Mutating a nanobody against PanD regulatory factor

The target is the bacterial PanD regulatory factor: MDITIVQAKPVDAEDILLLQQMAYQSEALLYQDDSIPALQQTLESLRAQFTNTLLLKASLAEGRIVGSVRGHVVGNTCHVGRLIVHPNFQRRGIGSDLLNALERQFPDITRFELFTGHKSAGNLRLYRRHGYQEYRREPIHAGLTMIYLEKHQTRT

The starting nanobody, numbered sequentially like the target, is: QVQLQESGGGSVQAGGSLTLSCAASGYIFYRGAIGWFRQAPGKENEGVAAIEVGDFATTYADSVKGRFTISRDNAKDTVYLRMNSLKPEDTAIYYCASGTTLLLDPSKRKYWGQGTQVTVSS

This is the structural model for those sequences.
């Protein structure tokens, strides 16, 4: 199985949005919350996001997008978000490869940060394996605590 | 409890610029999108722009695209609305509001600031 990771372009937005909606269904169920912004993003909003956010796509050889990740830079921090892998392609290292590829796009950034829910065990294991460390917790409601993680890096 | 405080309103001539700030506190950030809404005299409240707290995804009303920019500073828990090329029809009370939606629908917003006046003269 050959996976190619490259920068996504606005023409990819519809396919990425469909993947996003599919991937976030399990998160909505896990936290009993179908009103999360990831499920409400419009195609127009996603297309506009390309102007100030780096999106990567993971594609099969035939061009099908099976994974994506985003990085948005503020100051010396890259905010990592929307790390998604198609359910049928999980547990194959695609999420790890996407995260590595995104970080390599920002060699001058000194800090990466992200967040995930406390029940998202797979995400937490992935981020910790990549050197992210928890720096903040934020209780949202009885079923959800938000875990914020960061990774520092040395730039040249 | 979520609290929102707007600042940066004022008077400016057409073609001018202003930047509004919305200081946000509370713990609805993961689910939240903070939006700017405005109400001109005799008009209904309308959405202007919104930004997702966690992902920085944005949406804009057609009437402000290309002129207004919404942004966020995680370190200060503050959302900004940079308004360029202002027109007299941008005159309104501007509110920041928080909710669980990126949509520009005032009925979907739970927490509201007190508002800041923007006046654009010819």

All structures and binding outcomes here were computed, and none was measured.

The first variant changed the nanobody's CDR2 with Glu52→Gln/Gly54→Met/Asp55→Lys. Glu52 had formed a salt bridge with the target's Arg82, Gly54 had grazed Phe115, and Asp55 had paired with Arg70 and Arg82 while hydrogen bonding to Gln49. The modelled interface deteriorated sharply, leaving no reliable pose. Removing both acids and putting a positive charge near the target's arginines probably contributed, though Met54 may have too.

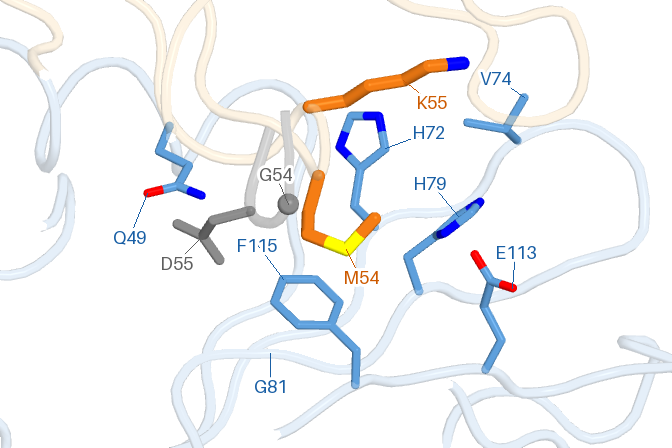
Asp55→Lys/Gly54→Met laid onto the earlier pose near the target's Gln49, His79 and Phe115, with old side chains gray, new ones orange and target residues blue. In every panel, a dashed line is a polar contact in that particular model; the text counts only contacts that most of the models share.

Gly54→Ser/Thr100→Arg altered the same glycine and a CDR3 threonine that made a backbone hydrogen bond to the target's Gln40. This variant underperformed in silico. It could not be placed confidently, so contacts offered no explanation, and the starting design remained the baseline.

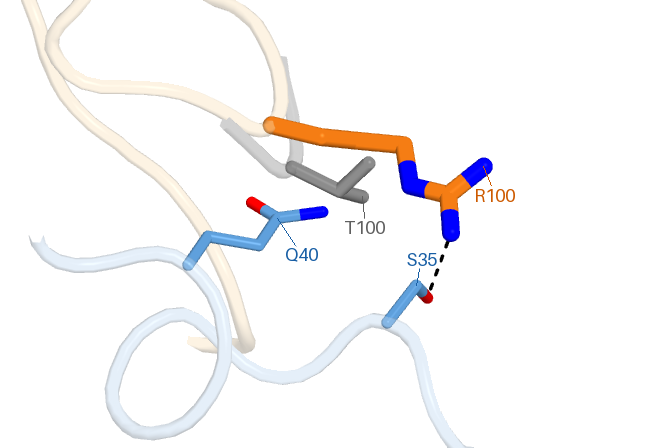
Thr100→Arg with the target's Ser35 and Gln40.

Arg31→Tyr/Thr100→Arg paired that CDR3 mutation with one in CDR1, where Arg31 had bonded to the target's Asp33 and Ser35. The variant was a better predicted binder and became the baseline. Tyr31 hydrogen bonded to Asp33 and lay against Ile36, Ile140, Leu144 and Met146, while Arg100 took over the salt bridge to Asp33. The pair apparently put a ring on a hydrophobic patch without leaving the target's acid unpartnered.

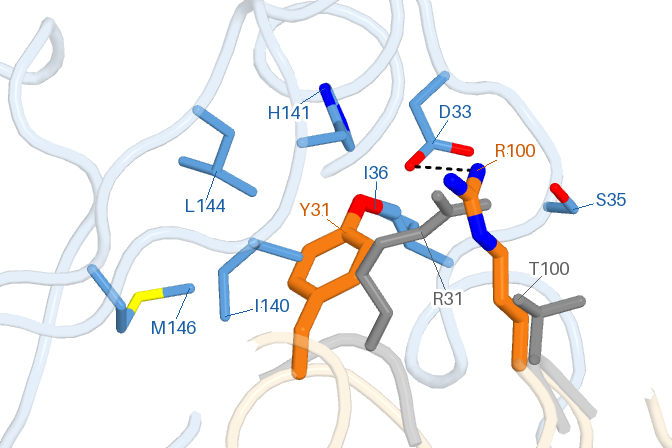
Arg31→Tyr/Thr100→Arg with the target's Asp33, Ile36, Ile140, Leu144 and Met146.

Next came Phe29→His/Tyr30→Ser/Gly32→Ile/Thr101→Ser. Phe29 had lacked a steady contact, Tyr30 had rested on the target's Tyr148, and Gly32 and Thr101 had brushed Pro37 and Gln40 respectively. The modelled interface improved, and all four were kept. His29 packed against Ile140, while Ser30 met Phe115 and hydrogen bonded to Tyr148. Ile32 and Ser101 touched little. A small side chain at 30 may have let the loop approach closely enough for those bonds, but no mutation could be credited alone.

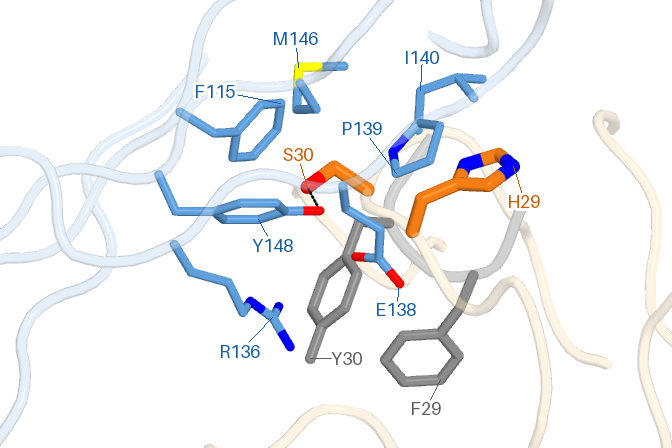
Tyr30→Ser/Phe29→His with the target's Phe115, Ile140 and Tyr148.

Ile28→Leu/Gly54→Phe replaced residues that only skimmed the target's Glu138 and Phe115, respectively. The combination was predicted to be very harmful. Phe54 did pack against Glu113, Phe115 and Tyr148, but the binder's Ser30 lost Phe115, and His29 shifted from Ile140 to Arg136 and Tyr148. The new ring may have displaced CDR1, a reminder that added contacts can cost existing ones.

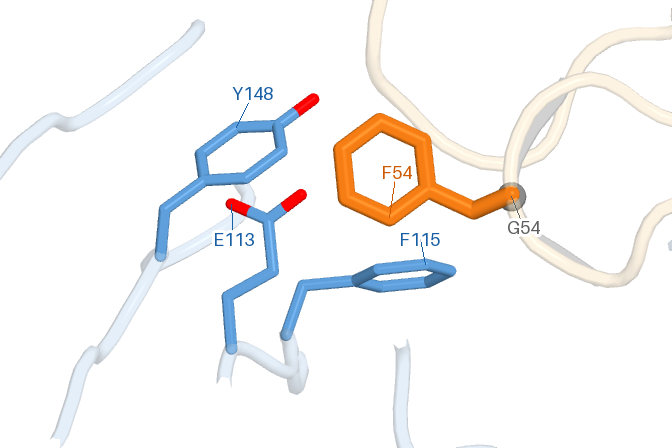
Gly54→Phe with the target's Glu113, Phe115 and Tyr148.

His29→Arg, made alone, exchanged the ring lying on the target's Ile140 for a long, charged side chain. The result was a poorer predicted binder. Arg29 gained a salt bridge to Glu138 but left Ile140 and approached the like charge of Arg136. The lost packing and the repulsion plausibly outweighed the new pairing.

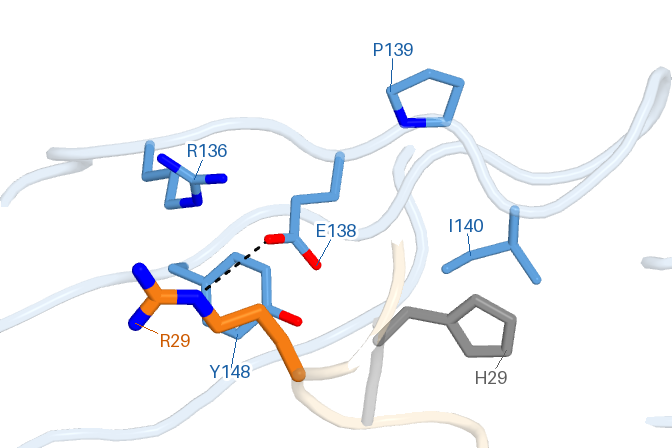
His29→Arg with the target's Arg136, Glu138 and Ile140.

In Gly26→Thr/Gly54→Glu/Arg100→Lys, the old residues had offered no stable contact at 26, a light touch on the target's Phe115 at 54, and the Asp33 salt bridge at 100. The variant underperformed badly in silico. Lys100 preserved the bridge and Thr26 stayed clear of the target, but Glu54 reached Phe115 with its charge beside Glu113. Repulsion was a possible cause, although the setbacks with uncharged replacements hinted that position 54 also suited a residue as small or flexible as glycine.

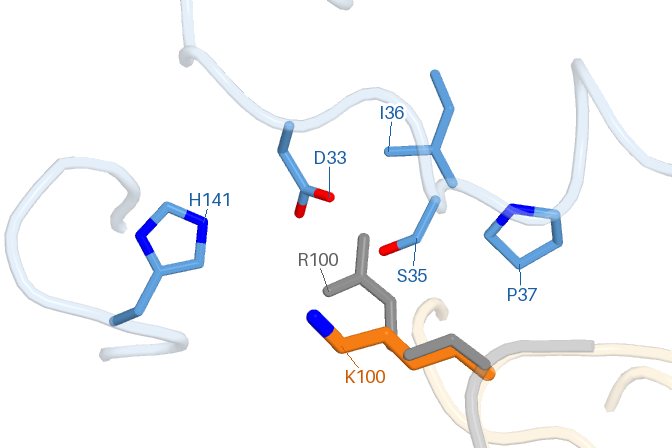
Arg100→Lys with the target's Asp33 and Ser35.

Asp55→Ser/Phe56→Tyr changed the acid paired with the target's Arg70 and Arg82 and the ring resting on His72, Val74 and His79. The modelled interface deteriorated. Tyr56 kept the same partners, whereas Ser55 retained only the backbone hydrogen bond to Gln49. Losing the salt bridges was the likelier cause, since a neutral serine cannot balance arginine's charge.

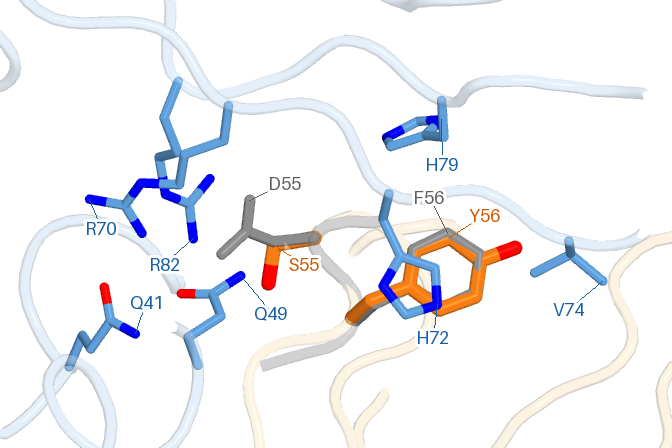
Phe56→Tyr/Asp55→Ser with the target's Gln49, Arg70, His72, Val74, His79 and Arg82.

Ile28→Tyr/Tyr31→Phe/Ser101→Gln/Leu103→Gln altered three residues on the fringe, near the target's Glu138, Gln40 and Thr42, along with Tyr31 on the hydrophobic patch. Together they were predicted to be harmful. Phe31 still covered the patch, Tyr28 found no lasting partner, and both glutamines made only glancing contact. These contacts did not clearly explain the decline.

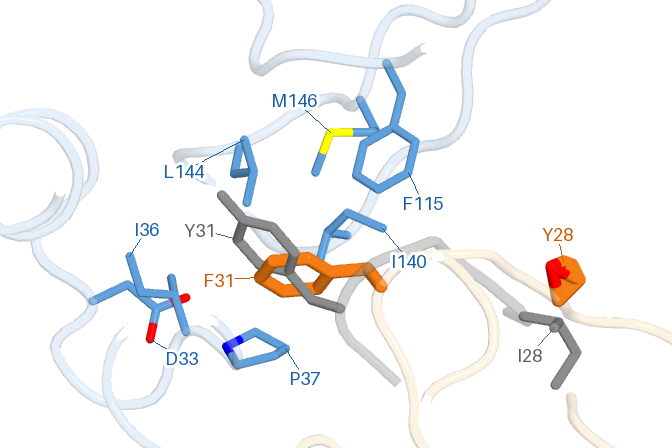
Tyr31→Phe/Ile28→Tyr with the target's Ile36, Pro37, Ile140, Leu144 and Met146.

His29→Ile/Ser30→Trp replaced the histidine on the target's Ile140 and the serine bonded to Tyr148. This variant was a poorer predicted binder than the baseline. Ile29 merely grazed Glu138, and Trp30 leaned on Tyr148 without the hydrogen bonds or the Phe115 contact. Hydrophobic bulk seemed an inadequate substitute for a close polar fit.

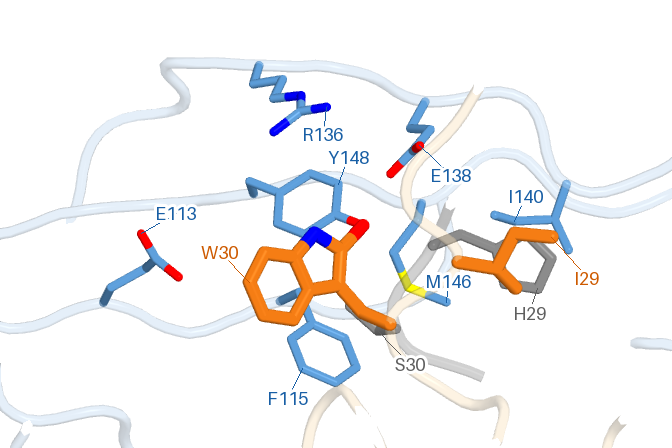
Ser30→Trp/His29→Ile with the target's Phe115, Glu138, Ile140 and Tyr148.

His29→Phe restored the starting residue in place of the histidine touching the target's Ile140. It underperformed in silico. Phe29 held no steady contact, and the neighbouring Ser30 lost its backbone hydrogen bond to Tyr148. As with arginine, this single change favored histidine, whose compact polar ring may both fit the site and help position the loop.

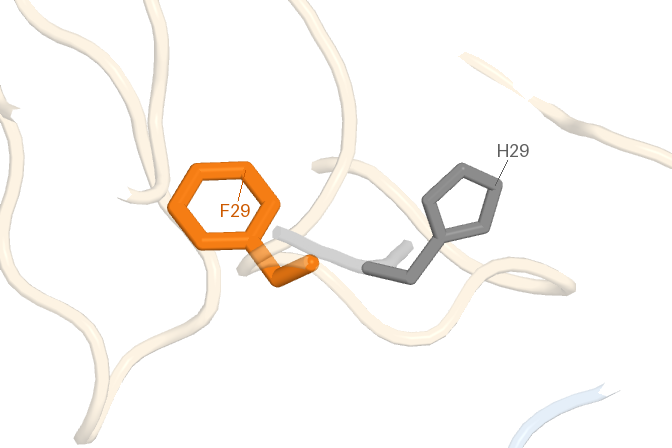
His29→Phe, with the old binder laid onto the new pose and no target residue near enough to draw.

Leu102→Asp/Leu103→Gln/Lys110→Asp changed CDR3, where the leucines had only brushed the target's Ser45 and Thr42 and Lys110 had no regular partner. The modelled interface improved, making this the new baseline. Asp102 hydrogen bonded to Ser45, and Gln103 bonded to the backbone of Gln40 while packing on Thr42. Asp110 stayed out of contact, and the binder's Arg100 gained hydrogen bonds to Ser35. Polar side chains probably suited this polar surface, though Gln103 had also appeared in an underperforming variant and may depend on its neighbours.

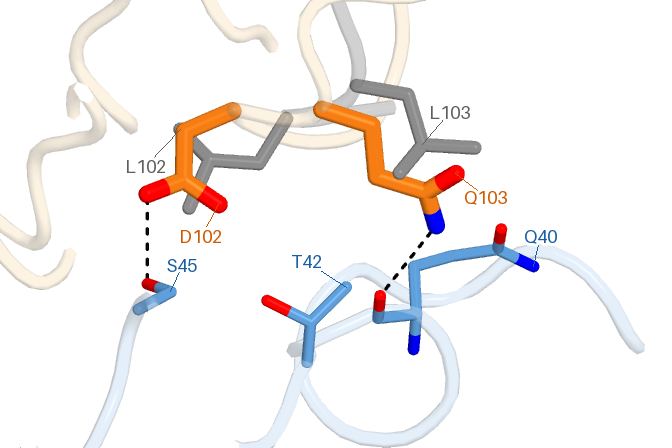
Leu103→Gln/Leu102→Asp with the target's Gln40, Thr42 and Ser45.

His29→Tyr/Ser30→Asp/Asp55→Tyr/Arg100→Lys involved all three loops. On the target, His29 had touched Glu138 and Ile140, Ser30 had bonded to Tyr148, Asp55 to Gln49, Arg70 and Arg82, and Arg100 to Asp33 and Ser35. The variant was a far poorer predicted binder, with no dependable pose. Disturbing so many anchors, including the acid at 55, was probably too much, but the blame could not be divided.

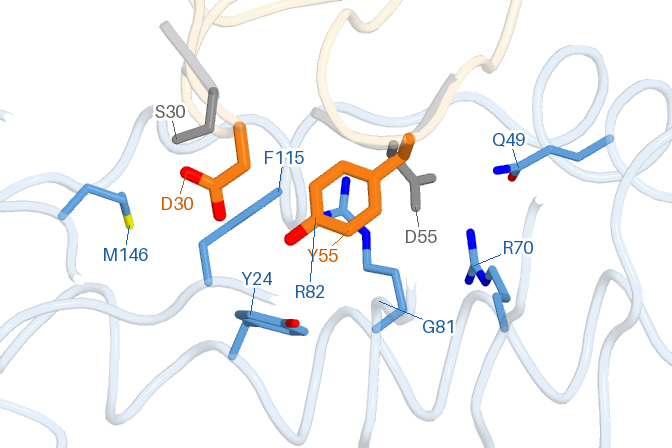
Asp55→Tyr/Ser30→Asp with the target's Gln49, Arg70, Arg82 and Phe115.

His29→Ser/Ser30→Phe/Tyr31→Arg rewrote the CDR1 stretch spanning the target's Glu138, Tyr148 and hydrophobic patch. The modelled interface deteriorated greatly. Ser29 made only faint contacts, and Phe30 packed on Phe115 and Tyr148 without hydrogen bonding. Arg31 reached Asp33 and kept Leu144 and Met146, but gave up Ile36, Pro37 and Ile140. With Arg100 already serving Asp33, another salt bridge likely did little to repay those losses.

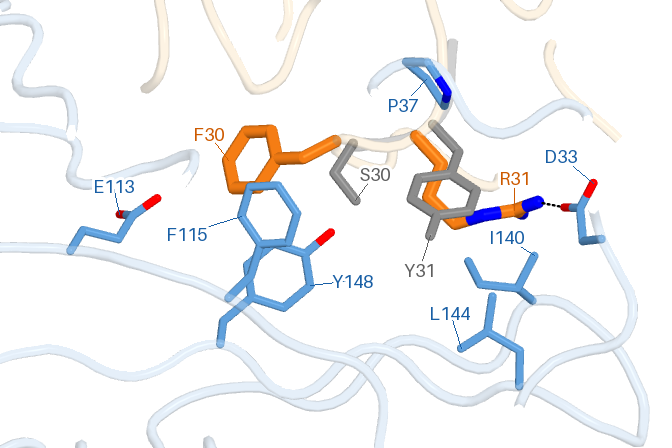
Tyr31→Arg/Ser30→Phe with the target's Asp33, Phe115, Ile140, Leu144 and Tyr148.

In Thr59→Val/Ser101→Arg/Gln103→His, Thr59 had skimmed the target's Glu44 and Ser45, Ser101 had packed against Gln40, and Gln103 had engaged Gln40 and Thr42. The set was predicted to be harmful. Val59 and His103 had no stable contacts, Arg101 lay against Ser35, and the binder's Asp102 lost its bond to Ser45. The hydrogen-bond network of CDR3 appeared to have loosened.

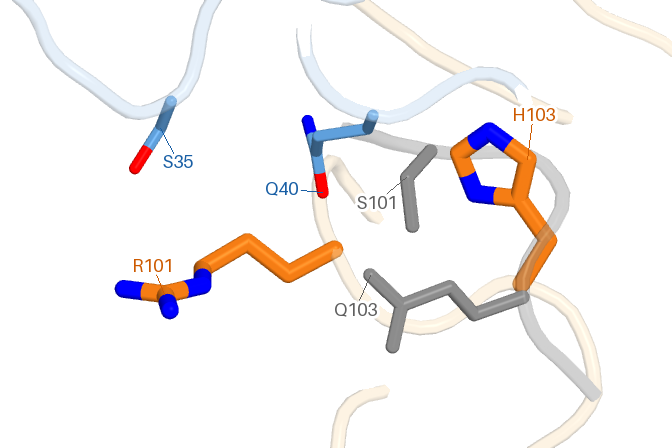
Ser101→Arg/Gln103→His, with the old binder laid onto the new pose, near the target's Ser35 and Gln40.

Val53→Leu enlarged a CDR2 residue that had no steady contact with the target. It outperformed the baseline in silico and was kept. Leu53 likewise stayed off the target, and the binder's Glu52 stopped packing on Pro37, so the contacts did not account for the gain.

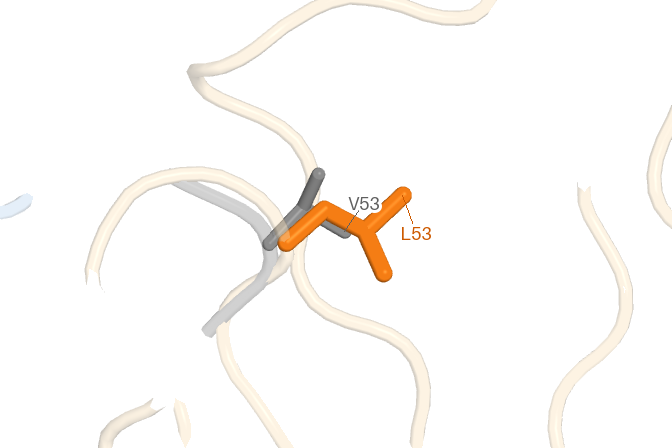
Val53→Leu, with no target residue near enough to draw.

That variant was the best overall, a far better predicted binder than the starting nanobody, with a confidently modelled interface. It carried Phe29→His/Tyr30→Ser/Arg31→Tyr/Gly32→Ile/Val53→Leu/Thr100→Arg/Thr101→Ser/Leu102→Asp/Leu103→Gln/Lys110→Asp.

Its sequence is: QVQLQESGGGSVQAGGSLTLSCAASGYIHSYIAIGWFRQAPGKENEGVAAIELGDFATTYADSVKGRFTISRDNAKDTVYLRMNSLKPEDTAIYYCASGRSDQLDPSKRDYWGQGTQVTVSS

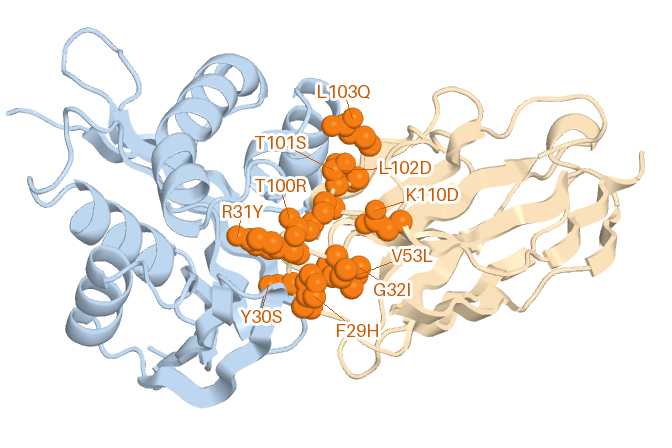
The whole final complex, with the target pale blue, the binder pale orange and side chains that differ from the start as orange spheres.

For this target, the predictions favor a CDR1 with histidine at 29 against Glu138 and Ile140, a small hydrogen-bonding serine at 30 beside Phe115 and Tyr148, and tyrosine at 31 over Ile36, Pro37, Ile140, Leu144 and Met146. The binder's Tyr27, never varied, adds contact with Pro139 and Ile140.

In CDR2, they favor acids at 52 and 55 facing the target's Arg82 and, for Asp55, Arg70, with leucine at 53, glycine at 54 and an aromatic ring at 56 on His72, Val74 and His79. In CDR3, they favor arginine at 100 for the target's Asp33 and Ser35, followed by polar Ser101, Asp102 and Gln103 along Gln40, Thr42 and Ser45.

They argue against replacing His29, adding bulk at 30 or 54, removing the acid at 55, and placing like charges beside the target's Arg136 or Glu113. Only the preferences at 29 and 53 rested on single mutations, so the rest are inferences from combined changes and modelled contacts.